Editing a nanobody against Endonuclease V

Our target is Endonuclease V from Candidatus Verstraetearchaeota.

Target sequence: MFNIEKAINAQILISRKIIEKKLEKEPKTICGMDISYKNDFGYGVAVILSYPDLKLIDVVITKKKPPIPYLPTFLGFREIPFLFELIKKAKSDLYIINGHGICHPRRCGIATHFGVCFNVPTIGIAKKLIKGFKLVNDNVLFNNEIVGKKYKNFYISIGNLITLEDAFNIIKNCTKYSLPEPLRLAHNISKNISRDDKNE

Starting nanobody, numbered sequentially along the chain: EVQLQASGGGLVQAGGSLRLSCAASRSIGRFVYAGWYRQAPGKQRELVASIYAGGSTEYPDSVKGRFAISRDNAENTVYLQMNSLKPEDTAVYYCNTDAPADGDFWGQGTQVTVSS

The predicted pose of the binder on its target:
């Protein structure tokens, strides 16, 4: 049985380990990670591109049964098992995750959860804000702190080992359509695979 | 602008084989996804083969074991080998690809007609 009190406590502990710092070098690779669900299975995809020229380096795919149903603000506990399998084969200088980073009630969205647990630089990308977060101009505010930034039709927040300024610049440079390119590809592949896989 | 050219269609007897190819009009990045689709008159377009950058393939039951999707090492050309063709395979066949920064493209169709 999923224990919400233990999950909240874990998120708070993880949030205390966030490191916000500038990247020492521009990343040479960026990796987008997303999961799509159909029936009882999730289909996780990591797409690694060179940066800034956005050439394909690798695609890693995993299929798993999610451990819990979707619960608002607890996405990390549903999706970390997928990201754990993906990162074994998908090594990159920076990870762009479908979901929030610090733009989360306990500063522990999936991008932070992943970035702290695996000690890697992460950015969270989400299309919707969580209840209680305010948009003022293009800045996302929570408790008078800037925790994210709007760009086009999505929101950027740091996960770990990056500043919001560096995250914004990298996302701007790799967004060719409506999403950062490695994330657009990961999303589309995960949806296609979930649709195409019939026999399990 | 990228254009995909599908070719290799034609008239074939039932039980025969055809190989379709789909090539980009200019050099583009390695495909992360490619698919072949078909559309018979009065029917909706349906997927018949998918291939992903990792090499995995998917097929609907109607063609599994008879059709094989592949791509060349340069990843600019996608193929569909169609064996043991049936009259029900008669359709216009379309290719679709997705590549980093270049995007999602559809080719012009090529007609496949299988006579009994």
């Amino acid at each position: 049985m999923f224990n919400i009190e233990k999950a909240i406590n874990a998120q708070i502990l993880i949030s205390r380990k966030i490191i916000e710092k500038k990247l020492e070098k521009e990343p040479k690779t960026i990796c987008g990670m997303d999961i799509s669900y159909k029936n009882d299975f999730g289909y996780g995809v990591a797409v690694i591109l060179s940066y800034p020229d956005l050439k394909l380096i690798d695609v890693v795919i995993t299929k798993k049964k999610p451990p819990i149903p979707y619960l608002p603000t607890f996405l990390g506990f549903r999706e970390i098992p997928f990201l754990f399998e993906l990162i074994k084969k998908a090594k990159s200088d920076l990870y762009i995750i479908n979901g929030h980073g610090i733009c989360h009630p306990r500063r522990c969205g999936i991008a932070t959860h992943f970035g702290v647990c695996f000690n890697v630089p992460t950015i969270g990308i989400a299309k919707k804000l969580i209840k209680g977060f305010k948009l003022v101009n293009d800045n996302v505010l929570f408790n008078n702190e800037i925790v994210g930034k709007k760009y086009k039709n999505f929101y950027i927040s740091i996960g770990n080992l990056i500043t919001l300024e560096d995250a914004f610049n990298i996302i701007k440079n790799c967004t060719k359509y409506s999403l950062p390119e490695p994330l657009r590809l990961a999303h589309n592949i995960s949806k296609n695979i979930s649709r195409d896989d019939k026999n399990e | 602008e990228v254009q995909l050219q599908a070719s290799g269609g034609g008239l074939v007897q039932a039980g025969g084989s055809l190989r379709l190819s789909c090539a980009a009009s200019r050099s583009i990045g390695r495909f992360v996804y490619a698919g072949w689709y078909r559309q018979a008159p009065g029917k909706q377009r349906e997927l018949v083969a998918s291939i992903y950058a990792g090499g995995s393939t998917e097929y609907p039951d109607s063609v599994k074991g008879r059709f094989a999707i592949s791509r060349d090492n340069a990843e600019n050309t996608v193929y569909l080998q169609m064996n043991s063709l049936k009259p029900e395979d008669t359709a216009v066949y379309y290719c679709n690809t997705d590549a980093p920064a270049d995007g999602d493209f559809w080719g012009q169709g090529t007609q496949v007609t299988v006579s009994s």

Every structure and binding effect here is predicted by computation rather than measured.

We begin in the binder's CDR3 with Asp98 to Glu, which is predicted to make it less sticky toward the target. The acid reaches farther, but neither version docks convincingly, so contacts cannot tell us why. The starting design remains our baseline.

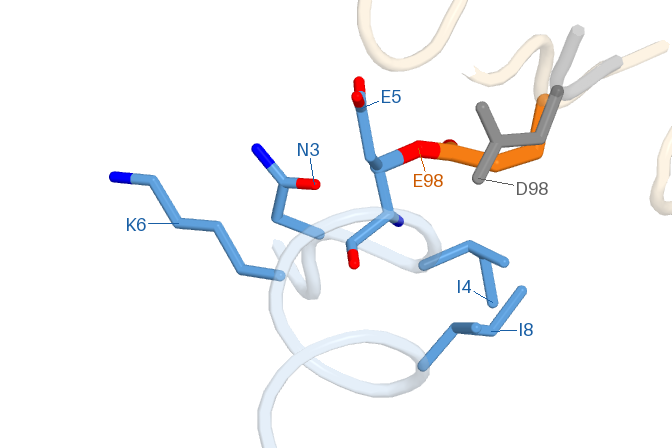
Asp98 to Glu, overlaid near target Asn3, Glu5 and Lys6, with the old side chain gray, the new one orange and target residues blue. Each close-up shows one of several predicted models, with close polar atoms joined by dashes; the description keeps to bonds found in a majority of the models.

Next comes Gly103 to Leu, also in CDR3, and the modelled binder engages the target less readily. Leucine may restrict a loop that glycine leaves flexible, though we have no reliable complex to check. We keep the glycine.

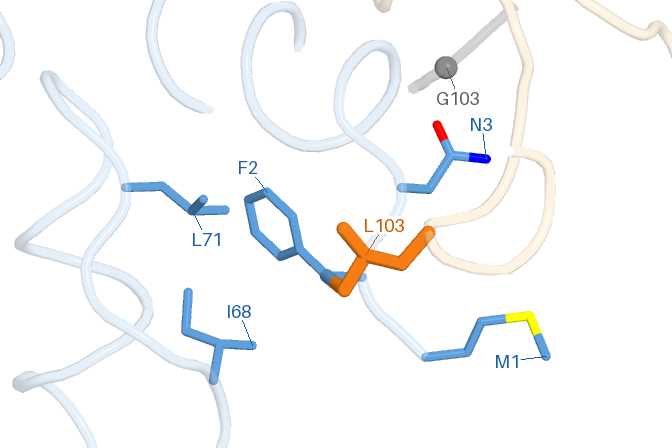
Gly103 to Leu, overlaid near target Phe2, Ile68 and Leu71.

Introduced into CDR2, Tyr52 to Asn produces a predicted loss in binding. An aromatic ring gives way to a small amide, but with the docking still uncertain we cannot name a lost contact. Tyrosine stays.

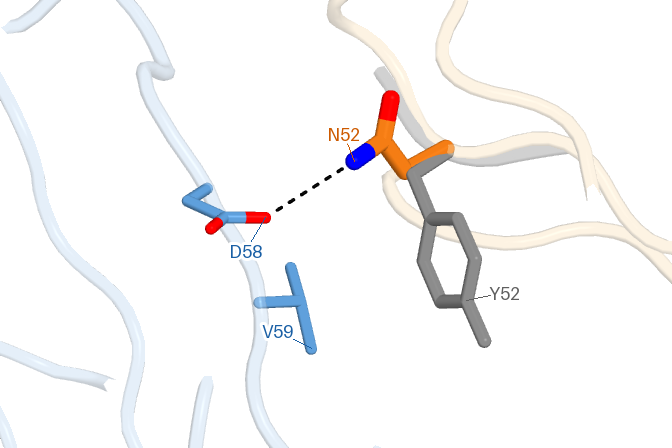
Tyr52 to Asn, overlaid near target Asp58 and Val59.

Against the baseline, Asp102 to Glu in CDR3 is expected to bind better. A credible complex now appears, with the backbone of Glu102 hydrogen bonding to target Tyr177. Since the side chain does not make that bond, it may help indirectly, by settling the loop. This becomes the baseline.

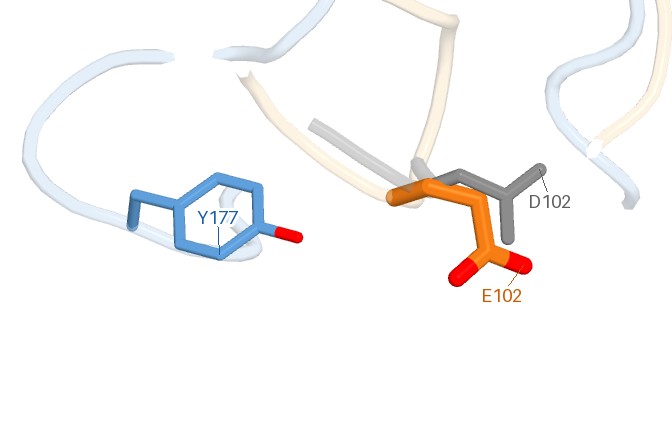
Asp102 to Glu, with target Tyr177.

In the next mutant, Asp98 to Tyr leaves the binder far less sticky in the prediction. In the baseline, this CDR3 aspartate forms a salt bridge with Arg184 on a target helix. Tyrosine is bulky and neutral, so it cannot replace that pairing, and the docking becomes unreliable. We discard it.

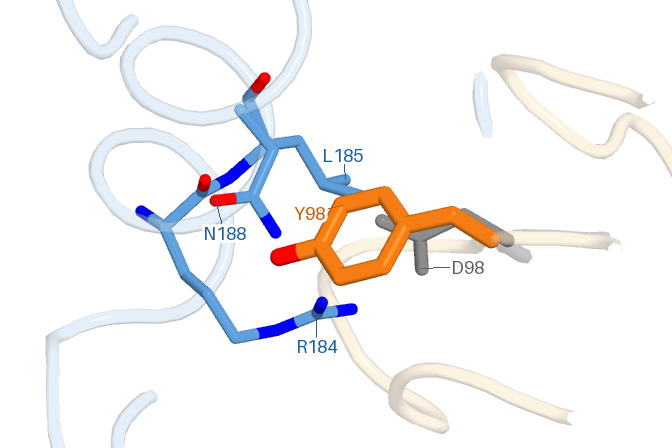
Asp98 to Tyr, laid onto the baseline complex near target Arg184, Leu185 and Asn188.

Now take Arg30 to Val in CDR1, Tyr52 to Arg in CDR2 and Ala101 to Met in CDR3; the binder is predicted to engage much less readily. Before, Arg30 rests against target Leu56. Tyr52 lies along Ile189, Asn192 and Ile193, hydrogen bonding to Asp196 and the Asn192 backbone. Ala101 touches Leu54, while its backbone bonds to Tyr177 and Glu181. Afterward there is no dependable complex. We cannot single out a culprit, and we keep none of these edits.

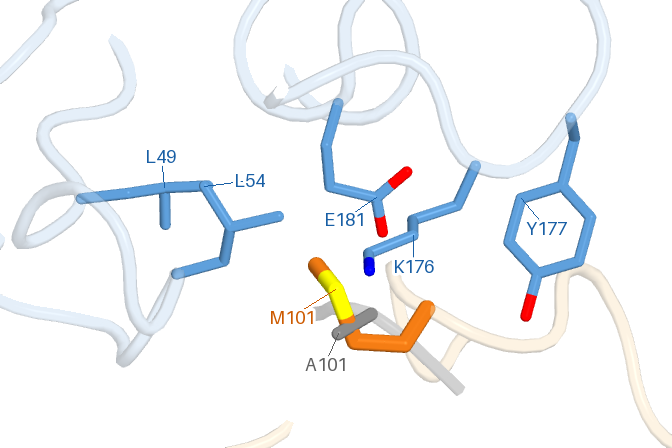
Ala101 to Met, laid onto the baseline complex near target Leu54, Tyr177 and Glu181.

Placed in CDR1, Val32 to Lys brings a large loss in computed binding. The valine nestles against target Leu56, Leu185 and Ile189, a thoroughly greasy patch. Burying a long, charged lysine there is probably costly, and the mutant finds no clear placement. Valine stays.

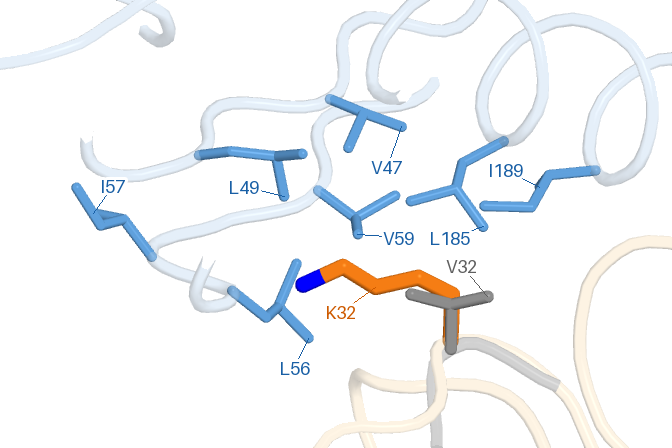
Val32 to Lys, laid onto the baseline complex near target Leu56, Leu185 and Ile189.

Compared with the baseline, Glu58 to His in CDR2 is predicted to bind better. The glutamate sits against Asp196 in a target loop, acid beside acid. Histidine keeps that contact and adds a hydrogen bond to the Asp196 backbone, while plausibly relieving the repulsion. We carry it forward.

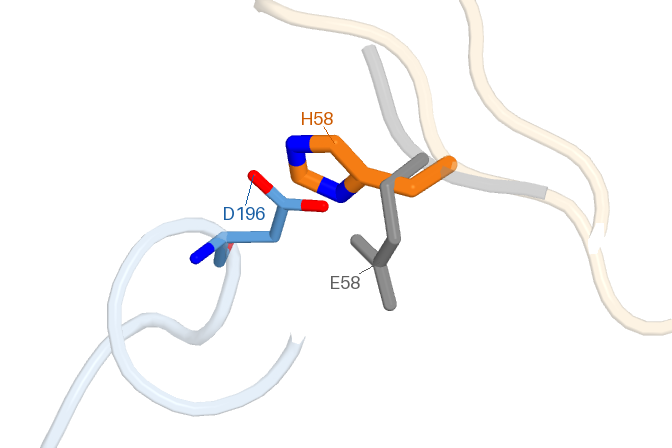
Glu58 to His, with target Asp196.

Together, Phe31 to Ile in CDR1 and Ser50 to Gln and Tyr52 to Trp in CDR2 render the modelled binder far less sticky. Phe31 and Ser50 only graze target Leu56 and Asp196, respectively, whereas Tyr52 covers Ile189, Asn192 and Ile193 and hydrogen bonds to Asp196. The mutant no longer docks convincingly. Tryptophan may fit poorly, but the edits are not separated here, and the baseline stands.

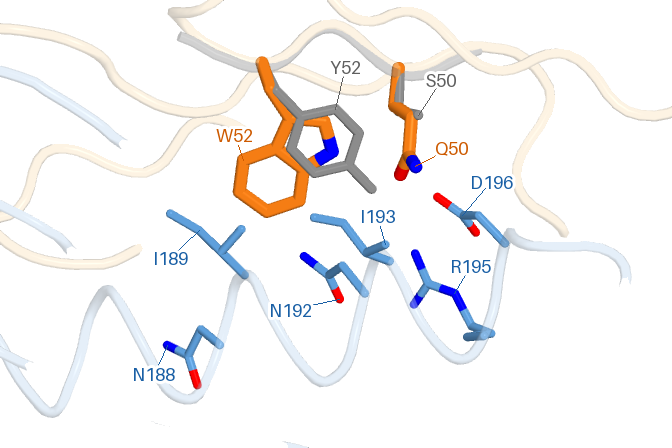
Tyr52 to Trp and Ser50 to Gln, laid onto the baseline complex near target Ile189, Asn192, Ile193 and Asp196.

With Ala101 to Val in CDR3, the binder is expected to engage more readily. Its partners are unchanged: it touches target Leu54, and its backbone bonds to Tyr177 and Glu181. The larger nonpolar side chain presumably fills the space beside the leucine more snugly. Val101 joins the baseline.

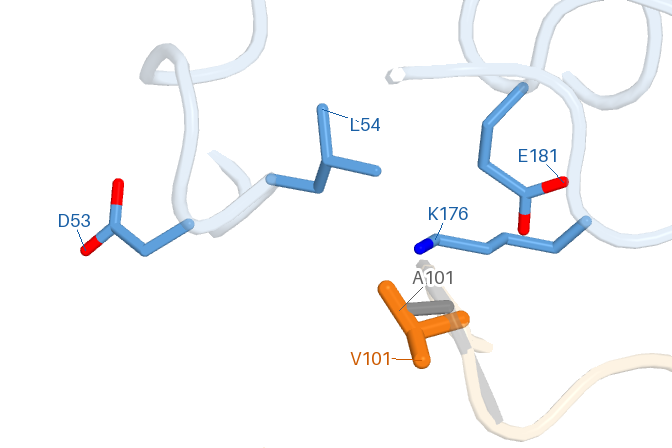
Ala101 to Val, with target Leu54, Lys176 and Glu181.

Introduced into this baseline, Asp98 to Glu produces a predicted loss in binding. Glutamate preserves the salt bridge to target Arg184 and touches Leu185, but gives up aspartate's hydrogen bond to Asn188. Elsewhere, binder Arg30 gains a bond to the target's Ile57 backbone, and Tyr52 loses its bond to the Asn192 backbone. The shorter acid seems to fit this arrangement better, and we retain it.

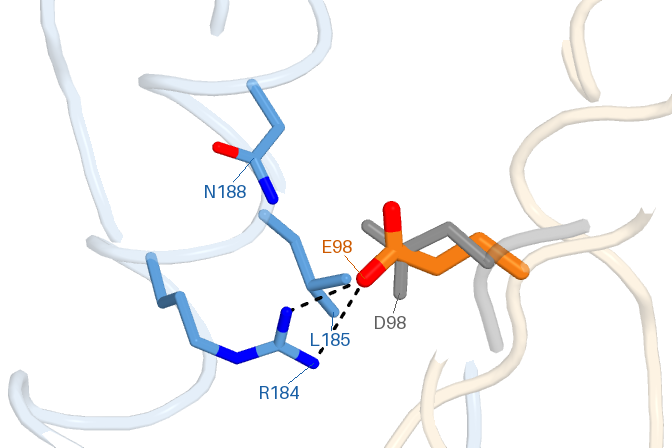
Asp98 to Glu, with target Arg184, Leu185 and Asn188.

Against the baseline, Val101 to Asp binds far worse in the model. Where valine meets target Leu54, we now have a charge, close to the like charge of Glu181. That mismatch could explain why no reliable complex forms. We keep valine.

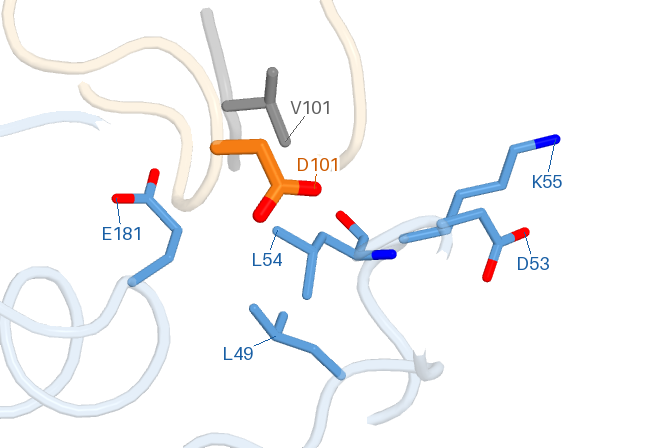
Val101 to Asp, laid onto the baseline complex near target Asp53, Leu54 and Glu181.

In this background, Asp98 to Tyr is predicted to make the binder far less sticky. Aspartate holds both the salt bridge to target Arg184 and the hydrogen bond to Asn188, and with tyrosine the docking again becomes uncertain. The position appears to need its negative charge, so the baseline is unchanged.

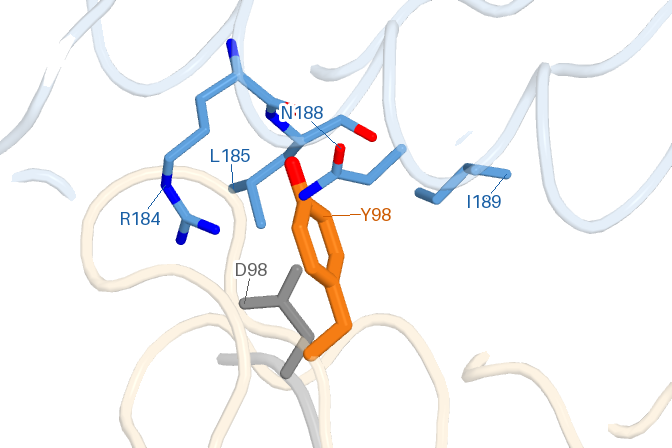
Asp98 to Tyr, laid onto the baseline complex near target Arg184, Asn188 and Ile189.

Now combine Arg30 to Glu in CDR1, Ser56 to Phe in CDR2 and Asp98 to Glu in CDR3; the binder is predicted to engage more readily. Ser56 has no lasting partner, whereas Phe56 lies against target Ile193, Asp196 and Asp197. Glu30 merely brushes the Leu56 that arginine leaned on, and Glu98 keeps Arg184 but loses Asn188.

The binder also shifts. Its Tyr52 bonds to Asn192, Val101 reaches Lys176, and Arg26 comes near the like charge of target Lys55. Val32 leaves Ile189, and Tyr33 leaves Asn192 and Arg195. The new aromatic contact is a tempting explanation, especially as Glu98 alone was unfavorable, but nothing isolates it. All three edits enter the baseline.

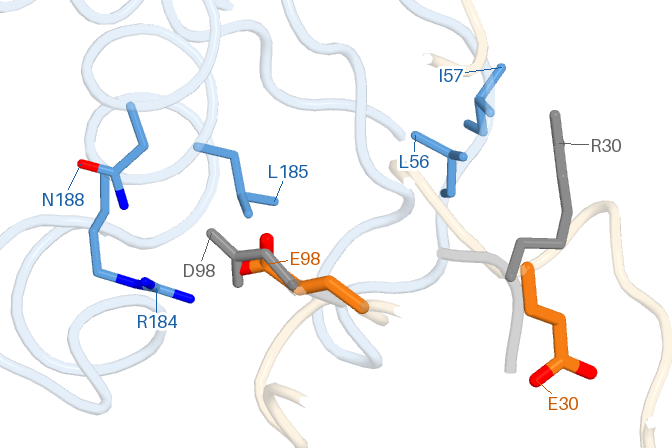
Asp98 to Glu and Arg30 to Glu, with target Leu56, Arg184 and Asn188.

Placed in CDR3, Asp104 to Glu produces essentially no net change in predicted binding. Neither acid makes a persistent contact with the target, so the extra length probably has little to act on. We stay with aspartate.

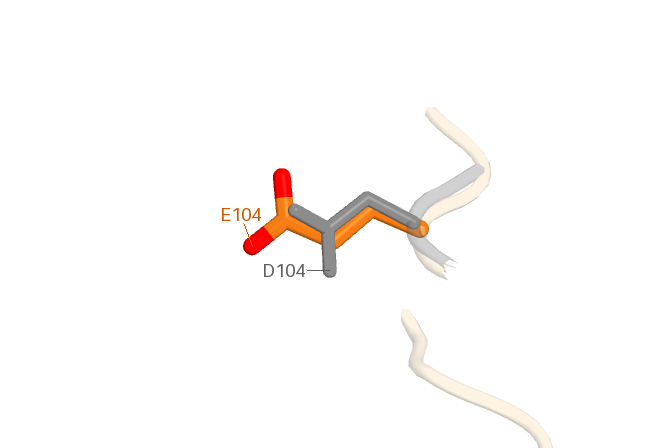
Asp104 to Glu, with no target residue close enough to draw.

Compared with the baseline, Tyr33 to Gly in CDR1 is computed to bind better. Neither residue steadily touches the target, but the neighbors rearrange. Binder Val32 regains Ile189, and Tyr52 and Phe56 both reach Ile61 on a target strand. Arg26 moves away from Lys55, while Tyr52 loses its Asn192 bond and Phe56 leaves Asp196. Removing the ring may let the hydrophobic surfaces settle together. We keep the glycine.

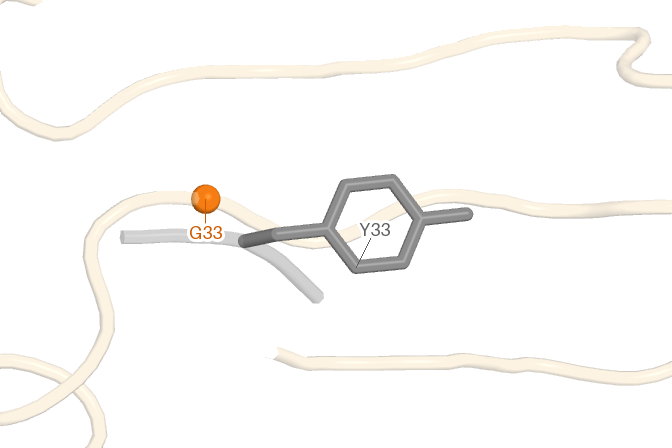
Tyr33 to Gly, with no target residue close enough to draw.

That gives us the best design overall, predicted to bind far better than the start and with a confidently modelled interface. It carries Glu30, Gly33, Phe56, His58, Glu98, Val101 and Glu102.

Final sequence: EVQLQASGGGLVQAGGSLRLSCAASRSIGEFVGAGWYRQAPGKQRELVASIYAGGFTHYPDSVKGRFAISRDNAENTVYLQMNSLKPEDTAVYYCNTEAPVEGDFWGQGTQVTVSS

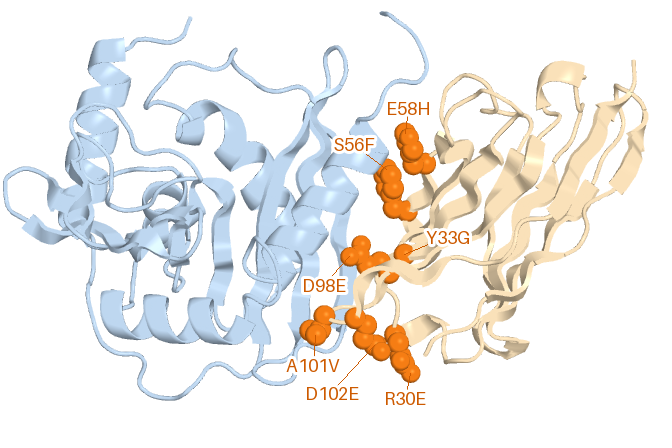
The final complex, with the target pale blue, the binder pale orange and the changed side chains as orange spheres.

So what does this target want? The predictions favor nonpolar and aromatic side chains across its hydrophobic face. Binder Val32 and Pro100 share target Leu56 and Leu185, with Val32 also on Ile189 and Pro100 on Leu49. In CDR2, Tyr52 and Phe56 cover target Ile61 and Ile193, Ala53 meets Val59, and His58 now rests on Ile193.

They also favor polar anchors. Binder position 98 needs an acid for target Arg184, with the better length apparently depending on the surrounding edits. Position 101 suits a compact hydrophobe beside Leu54, its backbone bonded to Tyr177 and Glu181. In the binder's framework, Pro60, Asp61 and Ser62 engage target Asp197, although Asp61 remains near the like charge of Asp196.

On the binder, the predictions argue against lysine at 32, aspartate at 101, tyrosine at 98 and an acid at 58 beside target Asp196. No mutant that replaces Tyr52 improves, though most carry other edits too. And once a bulky side chain loses its partners, as Tyr33 does, the models can favor taking it away.